The binder, a nanobody, covers a largely helical face of a RelE/ParE family toxin from an Atopobiaceae type II toxin-antitoxin system. This surface mixes charged and hydrophobic side chains and is bordered by a strand and an aromatic loop.

Target sequence: MACEVVVTDEAKEDLDAAVLYLTESLGVPAAAGDLLDAFDGFVAKVEAFPLMYPTARESRLARLGYRKAALEGYLALYRVKGEKVYVAHVFHQSQDYARLV

Starting binder sequence: QVQLVESGGGLVQAGGSLRLSCAASGRISKGDLLGWYRQAPGKQRELVAAIDRDGMAGYGDFVKGRFTISRGNAKNTVYLQMNSLSVEDTAVYYCAAIVPPSYGRYSPTTRSYVYWGQGTQVTVSS

This is the structural model for those sequences.
């Protein structure tokens, strides 16, 4: 059964910041495009298969119910609640994201 | 516009195997999934399997390891290998392209759009 995917305002802001960083600071607009395509694909996948990605291995994130999806050097953290998927954060893989949540 | 052409359906005995093929053409973006849905008479269409450009695949719970989706990247061709078929697998199988909304259009009510082929009949006899 397909789930409704809710991309939170925080996750939208995270994604916008990543795109801006890639385009303006690093000067690699192709990588920003790749990230956006990966994000779109991630949304389609969790809409179809909410449990497709594994539970986060970090103990704090796992206790909060987060699952983790890799996105072209970034990652998305999401949770499944009922028939909805909540995309809560987008972090660069090098960030200490377990402490930032 | 996306066009999807299925082949490989037919009649098979229970316990047997079939391989479905789909040729996808038109604009298919990196974020799109290719996959298979099925519809038995009197039932709703249900997702069987889907796969992304990198080969990451998902399956409906009823598949239970019996089916495998794969793709030929250079040809935008997707395959469904169906093993250990039972009468309950009898359905029209549709190739599908699953297209998410573009970034900036997501909302609580926004969902992916699905393009369908014409379907191919799979009939499993007991």

All structures and binding effects here are computed, not measured. Numbering is sequential along each chain and follows no antibody scheme. Residues belong to the binder unless assigned to the target. Each candidate is made from, and compared with, the incumbent, the best design so far.

## Candidate 1: Pro101 and Tyr103

CDR3 receives arginine in place of Pro101, which grazes target Asp40, and phenylalanine in place of Tyr103, which packs against target Leu15 and hydrogen-bonds to target Asp40 and the Lys12 backbone. So edited, the binder is predicted to bind far less strongly. No reliable pose emerges; either the missing hydroxyl or the loss of proline's rigidity could be responsible.

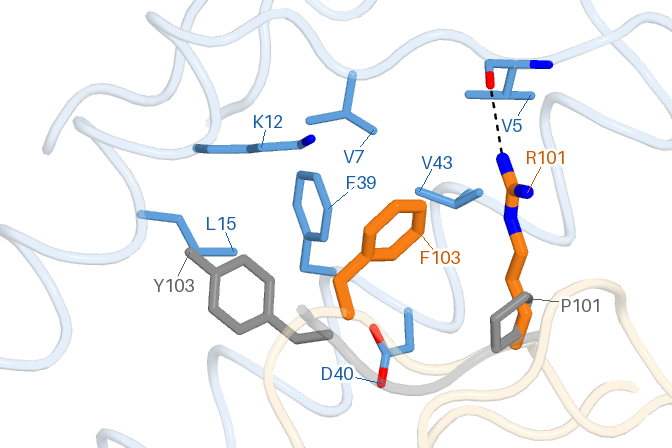
Phenylalanine in place of Tyr103 and arginine in place of Pro101 near target Lys12, Leu15 and Asp40, with old side chains gray, new ones orange and target residues blue. Here and below, any dashes link polar atoms that lie close in one sampled model; only those that persist from model to model count as bonds in the text.

## Candidate 2: Arg111

Arg111 in CDR3 rests against target Glu4. With alanine in its place, predicted binding weakens. Alanine only brushes target Glu47, suggesting that a long, basic side chain better suits this acidic patch.

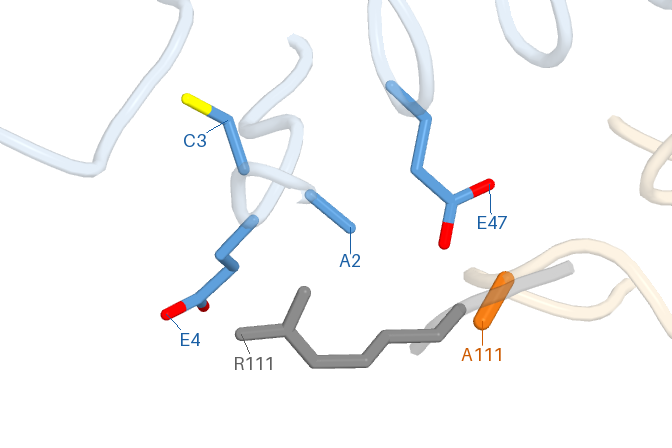
Alanine in place of Arg111 near target Glu4 and Glu47.

## Candidate 3: Ser112

Ser112 in CDR3 hydrogen-bonds to target Glu47 through both backbone and side chain. Tyrosine in its place is expected to lower affinity sharply. The complex cannot be modelled with confidence, perhaps because the ring does not fit where serine sits.

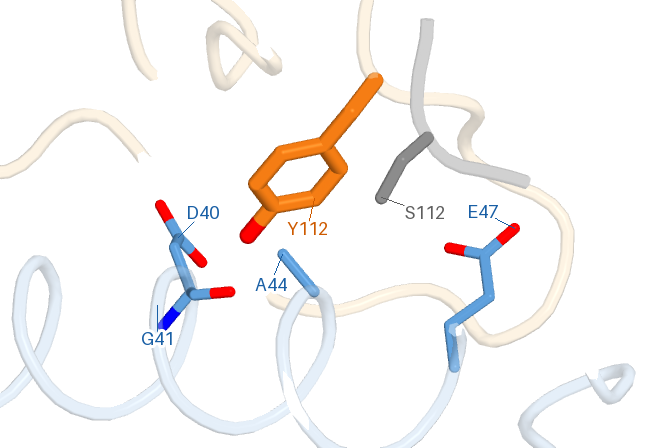
Tyrosine in place of Ser112, overlaid on the incumbent's pose near target Ala44 and Glu47.

## Candidate 4: Met56

Met56 in CDR2 lies against target Met52 and Tyr53. Given serine in its place, the modelled binder engages the target less readily. Serine merely skims target Lys45 and Met52 and is probably too short and polar to cover this hydrophobic patch.

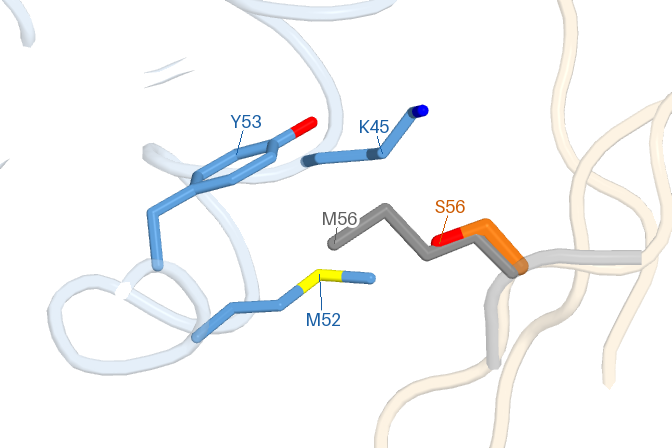
Serine in place of Met56 near target Lys45, Met52 and Tyr53.

## Candidate 5: Leu33 and Arg111

This candidate has arginine in place of Leu33, a CDR1 residue against target Ala44 and Lys45, and glycine in place of Arg111, which contacts target Glu4. The prediction is a much looser binder than the incumbent. No dependable pose results. Repulsion from target Lys45 and a more flexible CDR3 are both plausible causes.

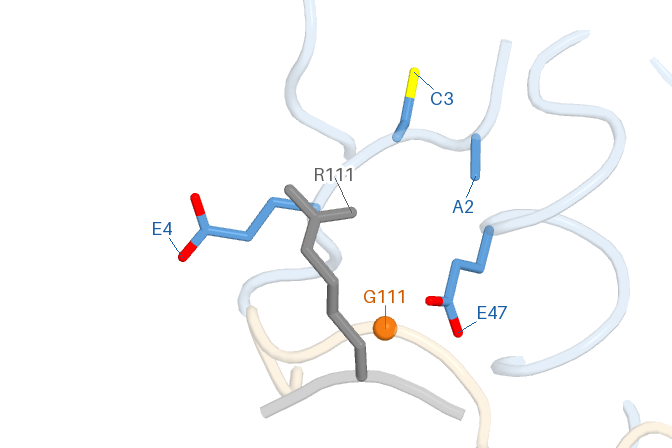
Glycine in place of Arg111, overlaid on the incumbent's pose near target Glu4 and Glu47.

## Candidate 6: Gly58 and Ser102

Gly58 in CDR2 lightly touches target Phe49 and Met52, as Ser102 in CDR3 does target Asp40. Carrying phenylalanine in place of Gly58 and arginine in place of Ser102, the modelled complex appears far less stable. Its geometry is uncertain. The ring may crowd the target's loop, but neither mutation is tested alone.

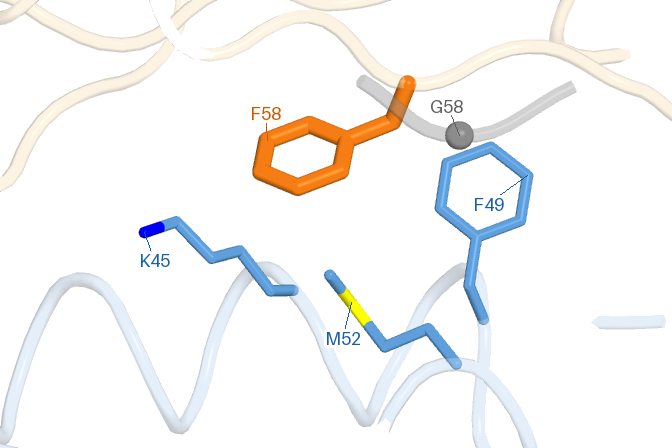
Phenylalanine in place of Gly58 near target Phe49 and Met52.

## Candidate 7: Pro108 and Thr110

CDR3 takes serine in place of Pro108, which has no consistent contact, and valine in place of Thr110, which grazes target Val5. So edited, the binder is predicted to bind more strongly, and it becomes the incumbent.

Ser108 and Val110 form backbone-to-backbone hydrogen bonds with target Val7 and Val5, respectively, and Val110 packs against target Val43. Elsewhere, Lys30 gains a salt bridge to target Asp34, and Thr109 meets target Glu4. Pairing with the target's strand probably helps: serine has the backbone NH that proline lacks, and valine favors an extended chain.

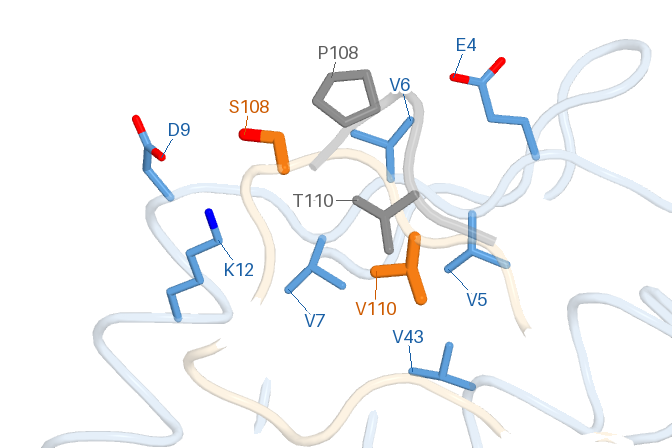
Serine in place of Pro108 and valine in place of Thr110 near target Val5, Val7 and Val43.

## Candidate 8: Gly31

Gly31 in CDR1 sits loosely over target Asp37, Asp40, Gly41 and Ala44. With serine in its place, predicted binding improves, and the mutation is kept. Serine hydrogen-bonds to the backbone of target Asp37 and rests against target Asp40, while Tyr106 gains contact with target Val43. A small polar side chain seems to fill the gap beside the helix.

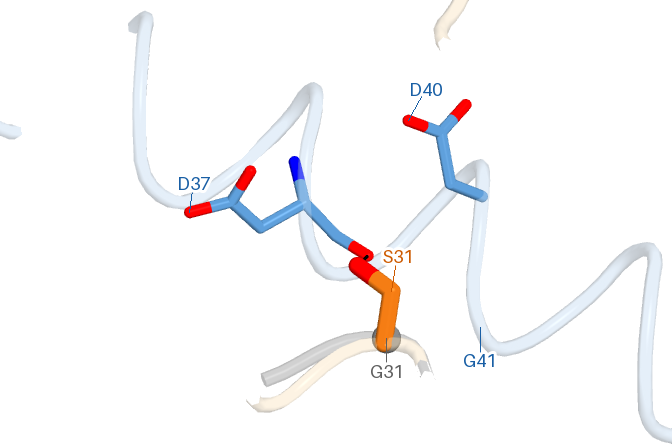
Serine in place of Gly31 near target Asp37, Asp40 and Gly41.

## Candidate 9: Leu33 and Arg111

Leu33 covers target Ala44 and Lys45, and Arg111 now forms a salt bridge with target Glu4. Isoleucine in place of Leu33, with histidine in place of Arg111, is expected to lower affinity greatly. Isoleucine keeps leucine's partners, whereas histidine only brushes target Glu4 and Glu47. Lost charge may matter, though isoleucine's branching could also contribute.

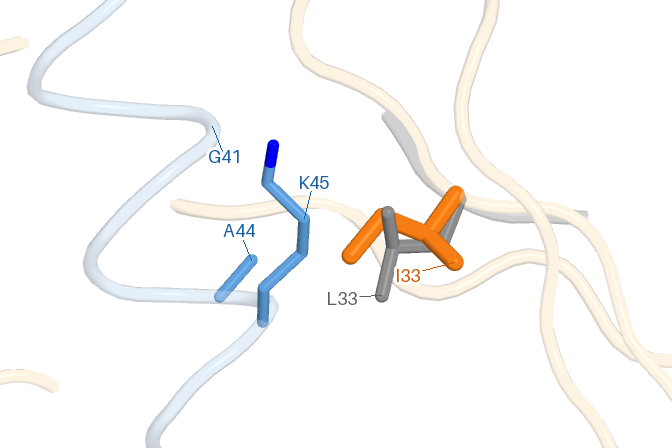
Isoleucine in place of Leu33 near target Ala44 and Lys45.

## Candidate 10: Ser31

Ser31 contacts target Asp40 and bonds to the backbone of target Asp37. Given isoleucine in its place, the modelled binder engages far less readily. Isoleucine finds no lasting contact, Lys30 loses target Asp34 and Asp37, and Tyr106 leaves target Val43. A bulkier group without a hydroxyl probably displaces CDR1.

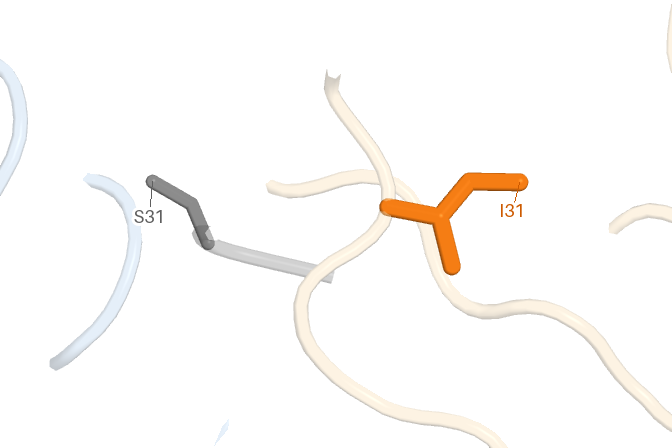
Isoleucine in place of Ser31, with the incumbent overlaid on the new pose and no target residue near enough to draw.

## Candidate 11: Ser102 and Arg111

This candidate has arginine in place of Ser102, which skims target Asp40, and lysine in place of Arg111, which ion-pairs with target Glu4. The prediction is a tighter binder, and both mutations carry forward.

Arg102 and Lys111 only graze target Asp40 and Glu47, respectively. Ser108 gains a hydrogen bond to target Lys12 and Val110 packs against target Val5, but Tyr106 loses target Phe39, Asp40 and Val43. These contacts do not clearly explain the gain; extra positive charge near an acidic surface may help.

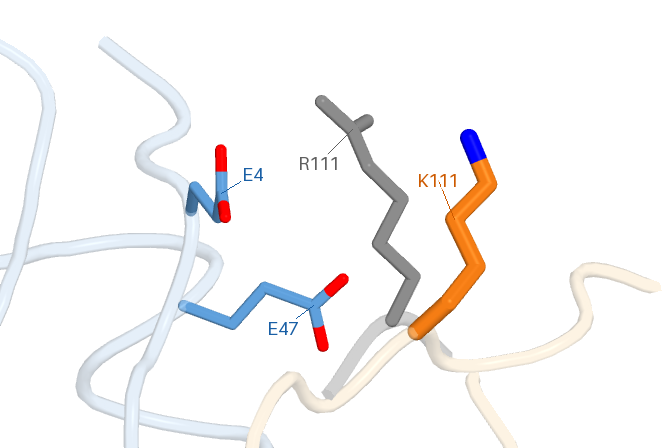
Lysine in place of Arg111 near target Glu4 and Glu47.

## Candidate 12: Ser108 and Val110

Ser108 bonds to target Val7 and Lys12, while Val110 engages target Val5 and Val43. Carrying glutamate in place of Ser108 and threonine in place of Val110, the modelled complex appears less stable. Glutamate makes no steady contact, and threonine retains target Val5 but not Val43. Ser107 and Thr109 lose target Lys12 and Glu4, respectively, suggesting that the whole segment loosens.

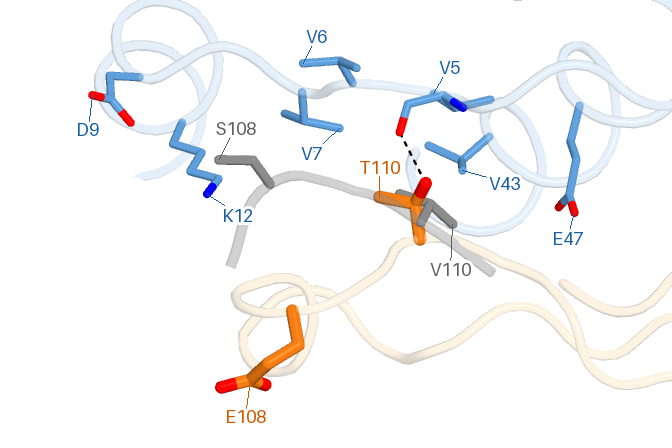
Glutamate in place of Ser108 and threonine in place of Val110 near target Val5, Val7 and Lys12.

## Candidate 13: Ser31 and Pro101

The binder receives arginine in place of Ser31, which contacts target Asp37 and Asp40, and asparagine in place of Pro101, which grazes target Asp40. So edited, it is predicted to bind far less strongly. Arginine forms a salt bridge with target Asp37, but serine's bond to that backbone is gone, as are Tyr103's bonds to target Lys12 and Asp16. Either mutation might unsettle CDR3.

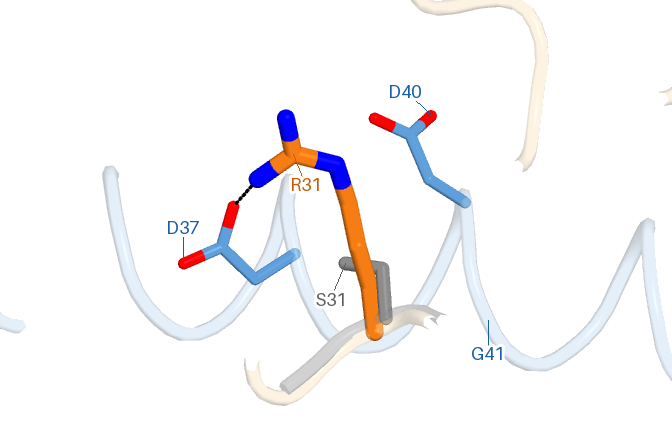
Arginine in place of Ser31 near target Asp37 and Asp40.

## Candidate 14: Tyr103 and Ser107

Tyr103 now nestles among target Lys12, Leu15, Asp16, Leu36 and Phe39, and the Ser107 backbone bonds to target Lys12. With isoleucine in place of Tyr103 and tyrosine in place of Ser107, predicted binding weakens greatly. Both positions keep their own backbone bonds, but isoleucine reaches only target Phe39 and Asp40, and Tyr106 loses target Val7. The vacated pocket probably outweighs a new salt bridge from Arg102 to target Asp37.

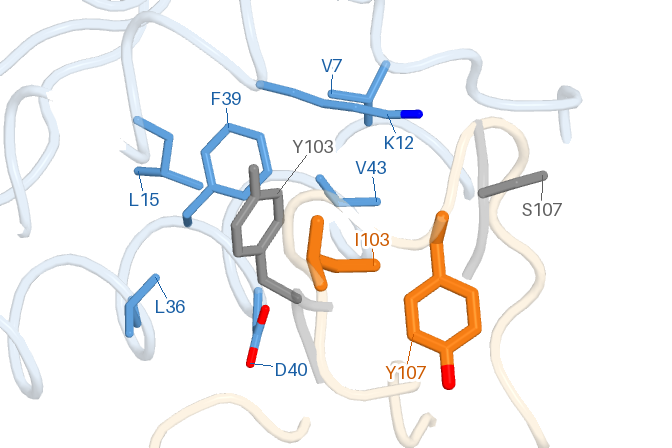
Isoleucine in place of Tyr103 and tyrosine in place of Ser107 near target Lys12, Leu15 and Phe39.

## Candidate 15: Ser31 and Tyr103

Ser31 meets target Asp37 and Asp40, and Tyr103 fills the pocket around target Leu15. Tyrosine in place of Ser31, with threonine in place of Tyr103, is expected to lower affinity steeply. The pose shifts: Tyr31 lies against target Asp37 and Ala38, threonine has no stable partner, and Lys30 loses its salt bridges. Crowding in CDR1 and an empty pocket may both contribute.

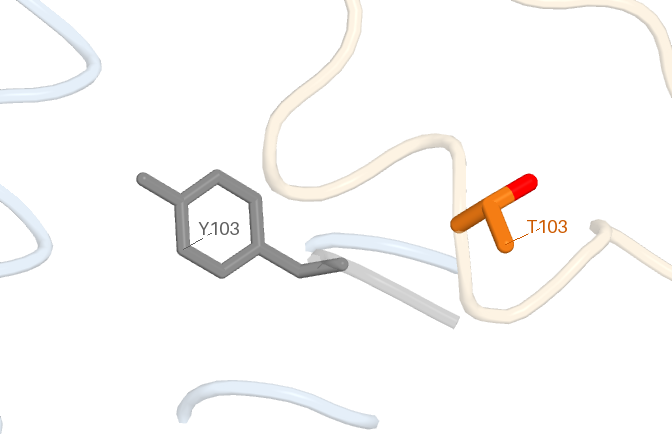
Threonine in place of Tyr103, with the incumbent overlaid on the new pose and no target residue near enough to draw.

## Candidate 16: Ser108 and Val110

Ser108 and Val110 pair with target Val7 and Val5, respectively. Given proline in place of Ser108 and threonine in place of Val110, both starting residues, the modelled binder engages less readily. Threonine keeps the backbone pairing and touches target Val43, but proline only skims target Val5 and Val6, and Ser107 releases target Lys12. Proline's missing NH is a plausible cause, though not an isolated one.

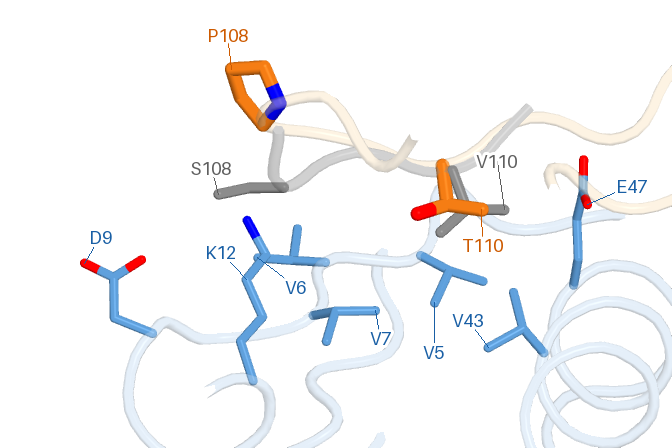
Proline in place of Ser108 and threonine in place of Val110 near target Val5, Val7 and Val43.

## Candidate 17: Ser108 and Ser112

This candidate has arginine in place of Ser108, which bonds to target Val7 and Lys12, and phenylalanine in place of Ser112, which bonds to target Glu47. The prediction is a much looser binder. Without a trustworthy pose, added bulk and lost hydroxyls remain only possible explanations.

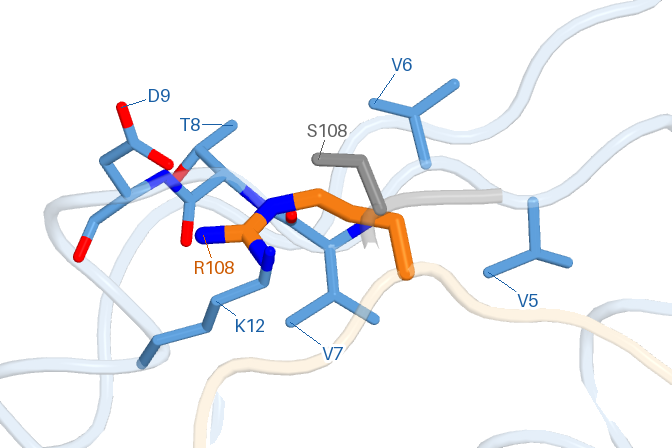
Arginine in place of Ser108, overlaid on the incumbent's pose near target Val7 and Lys12.

## Candidate 18: Ser31 and Val110

Ser31 bonds to target Asp37, and Val110 packs against target Val5 and Val43. Carrying glycine in place of Ser31 and threonine in place of Val110, the modelled complex appears far less stable. Glycine scarcely reaches the helix, and threonine keeps only its backbone pairing. Lys30 loses its salt bridge to target Asp37 and Tyr103 its packing with target Lys12 and Phe39, so the mutated positions may support other contacts.

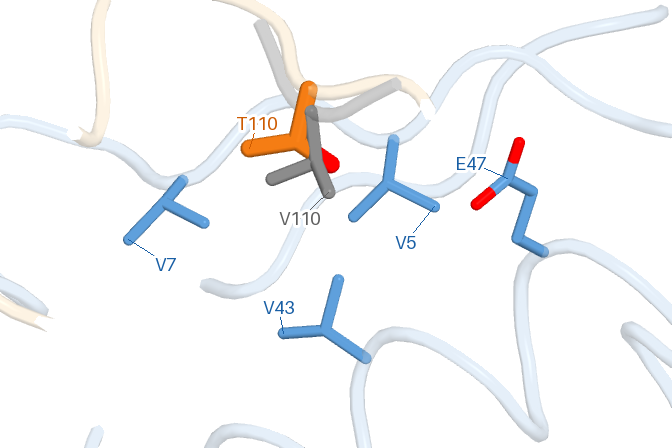
Threonine in place of Val110 near target Val5 and Val43.

## Candidate 19: Pro100

Pro100 in CDR3 sits against target Asp40 and Ala44. With leucine in its place, the binder is predicted to bind far less strongly. It adopts a different pose, with leucine against target Ala44 and Lys45. Proline's compact ring probably both fits the helix and shapes the loop.

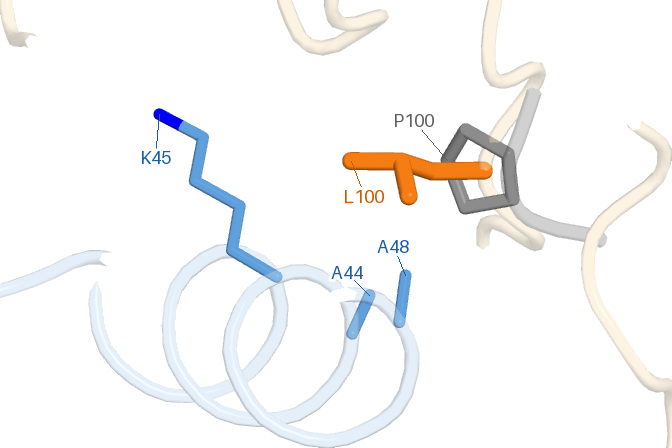
Leucine in place of Pro100 near target Ala44, Lys45 and Ala48, with the incumbent overlaid on the new pose.

## Final design

Candidate 11 is the best overall and is predicted to bind far more strongly than the starting binder. Its mutations supply Ser31, Arg102, Ser108, Val110 and Lys111.

Final binder sequence: QVQLVESGGGLVQAGGSLRLSCAASGRISKSDLLGWYRQAPGKQRELVAAIDRDGMAGYGDFVKGRFTISRGNAKNTVYLQMNSLSVEDTAVYYCAAIVPPRYGRYSSTVKSYVYWGQGTQVTVSS

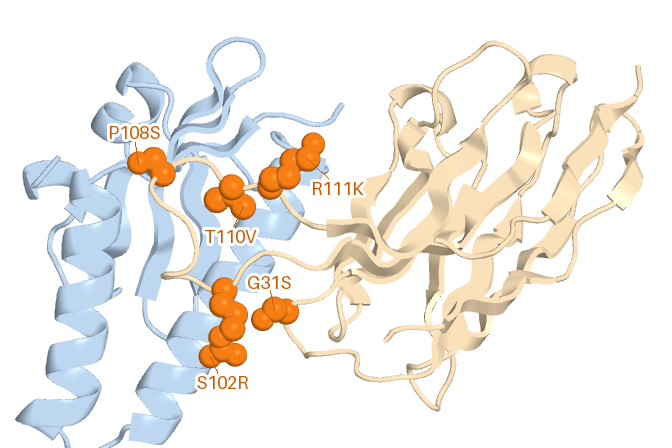
The final complex, with the target pale blue, the binder pale orange and side chains that differ from the start as orange spheres.

## What the predictions favor

The predictions favor a CDR3 that fills the pocket around target Leu15 and Phe39 with Tyr103, whose ring packs while its hydroxyl forms hydrogen bonds. The loop also pairs with the target's strand, apparently best with serine at position 108 and hydrophobic valine at 110. Compact Pro100 fits the helix, and Ser112 holds target Glu47. Basic residues at 102 and 111 accompany the best result despite little direct contact.

Outside CDR3, small polar Ser31 suits the helix, and Lys30 and Asp52 complement its charges. Leu33 covers target Ala44 and Lys45, while Leu47, Ala50 and Met56 provide hydrophobic contact around target Phe49, Met52 and Tyr53.

Single mutations argue against isoleucine at 31, leucine at 100, tyrosine at 112 and short side chains at 56 or 111. Replacing Leu33, Gly58, Pro101 or Tyr103 also fares poorly, although that evidence comes only from paired mutations.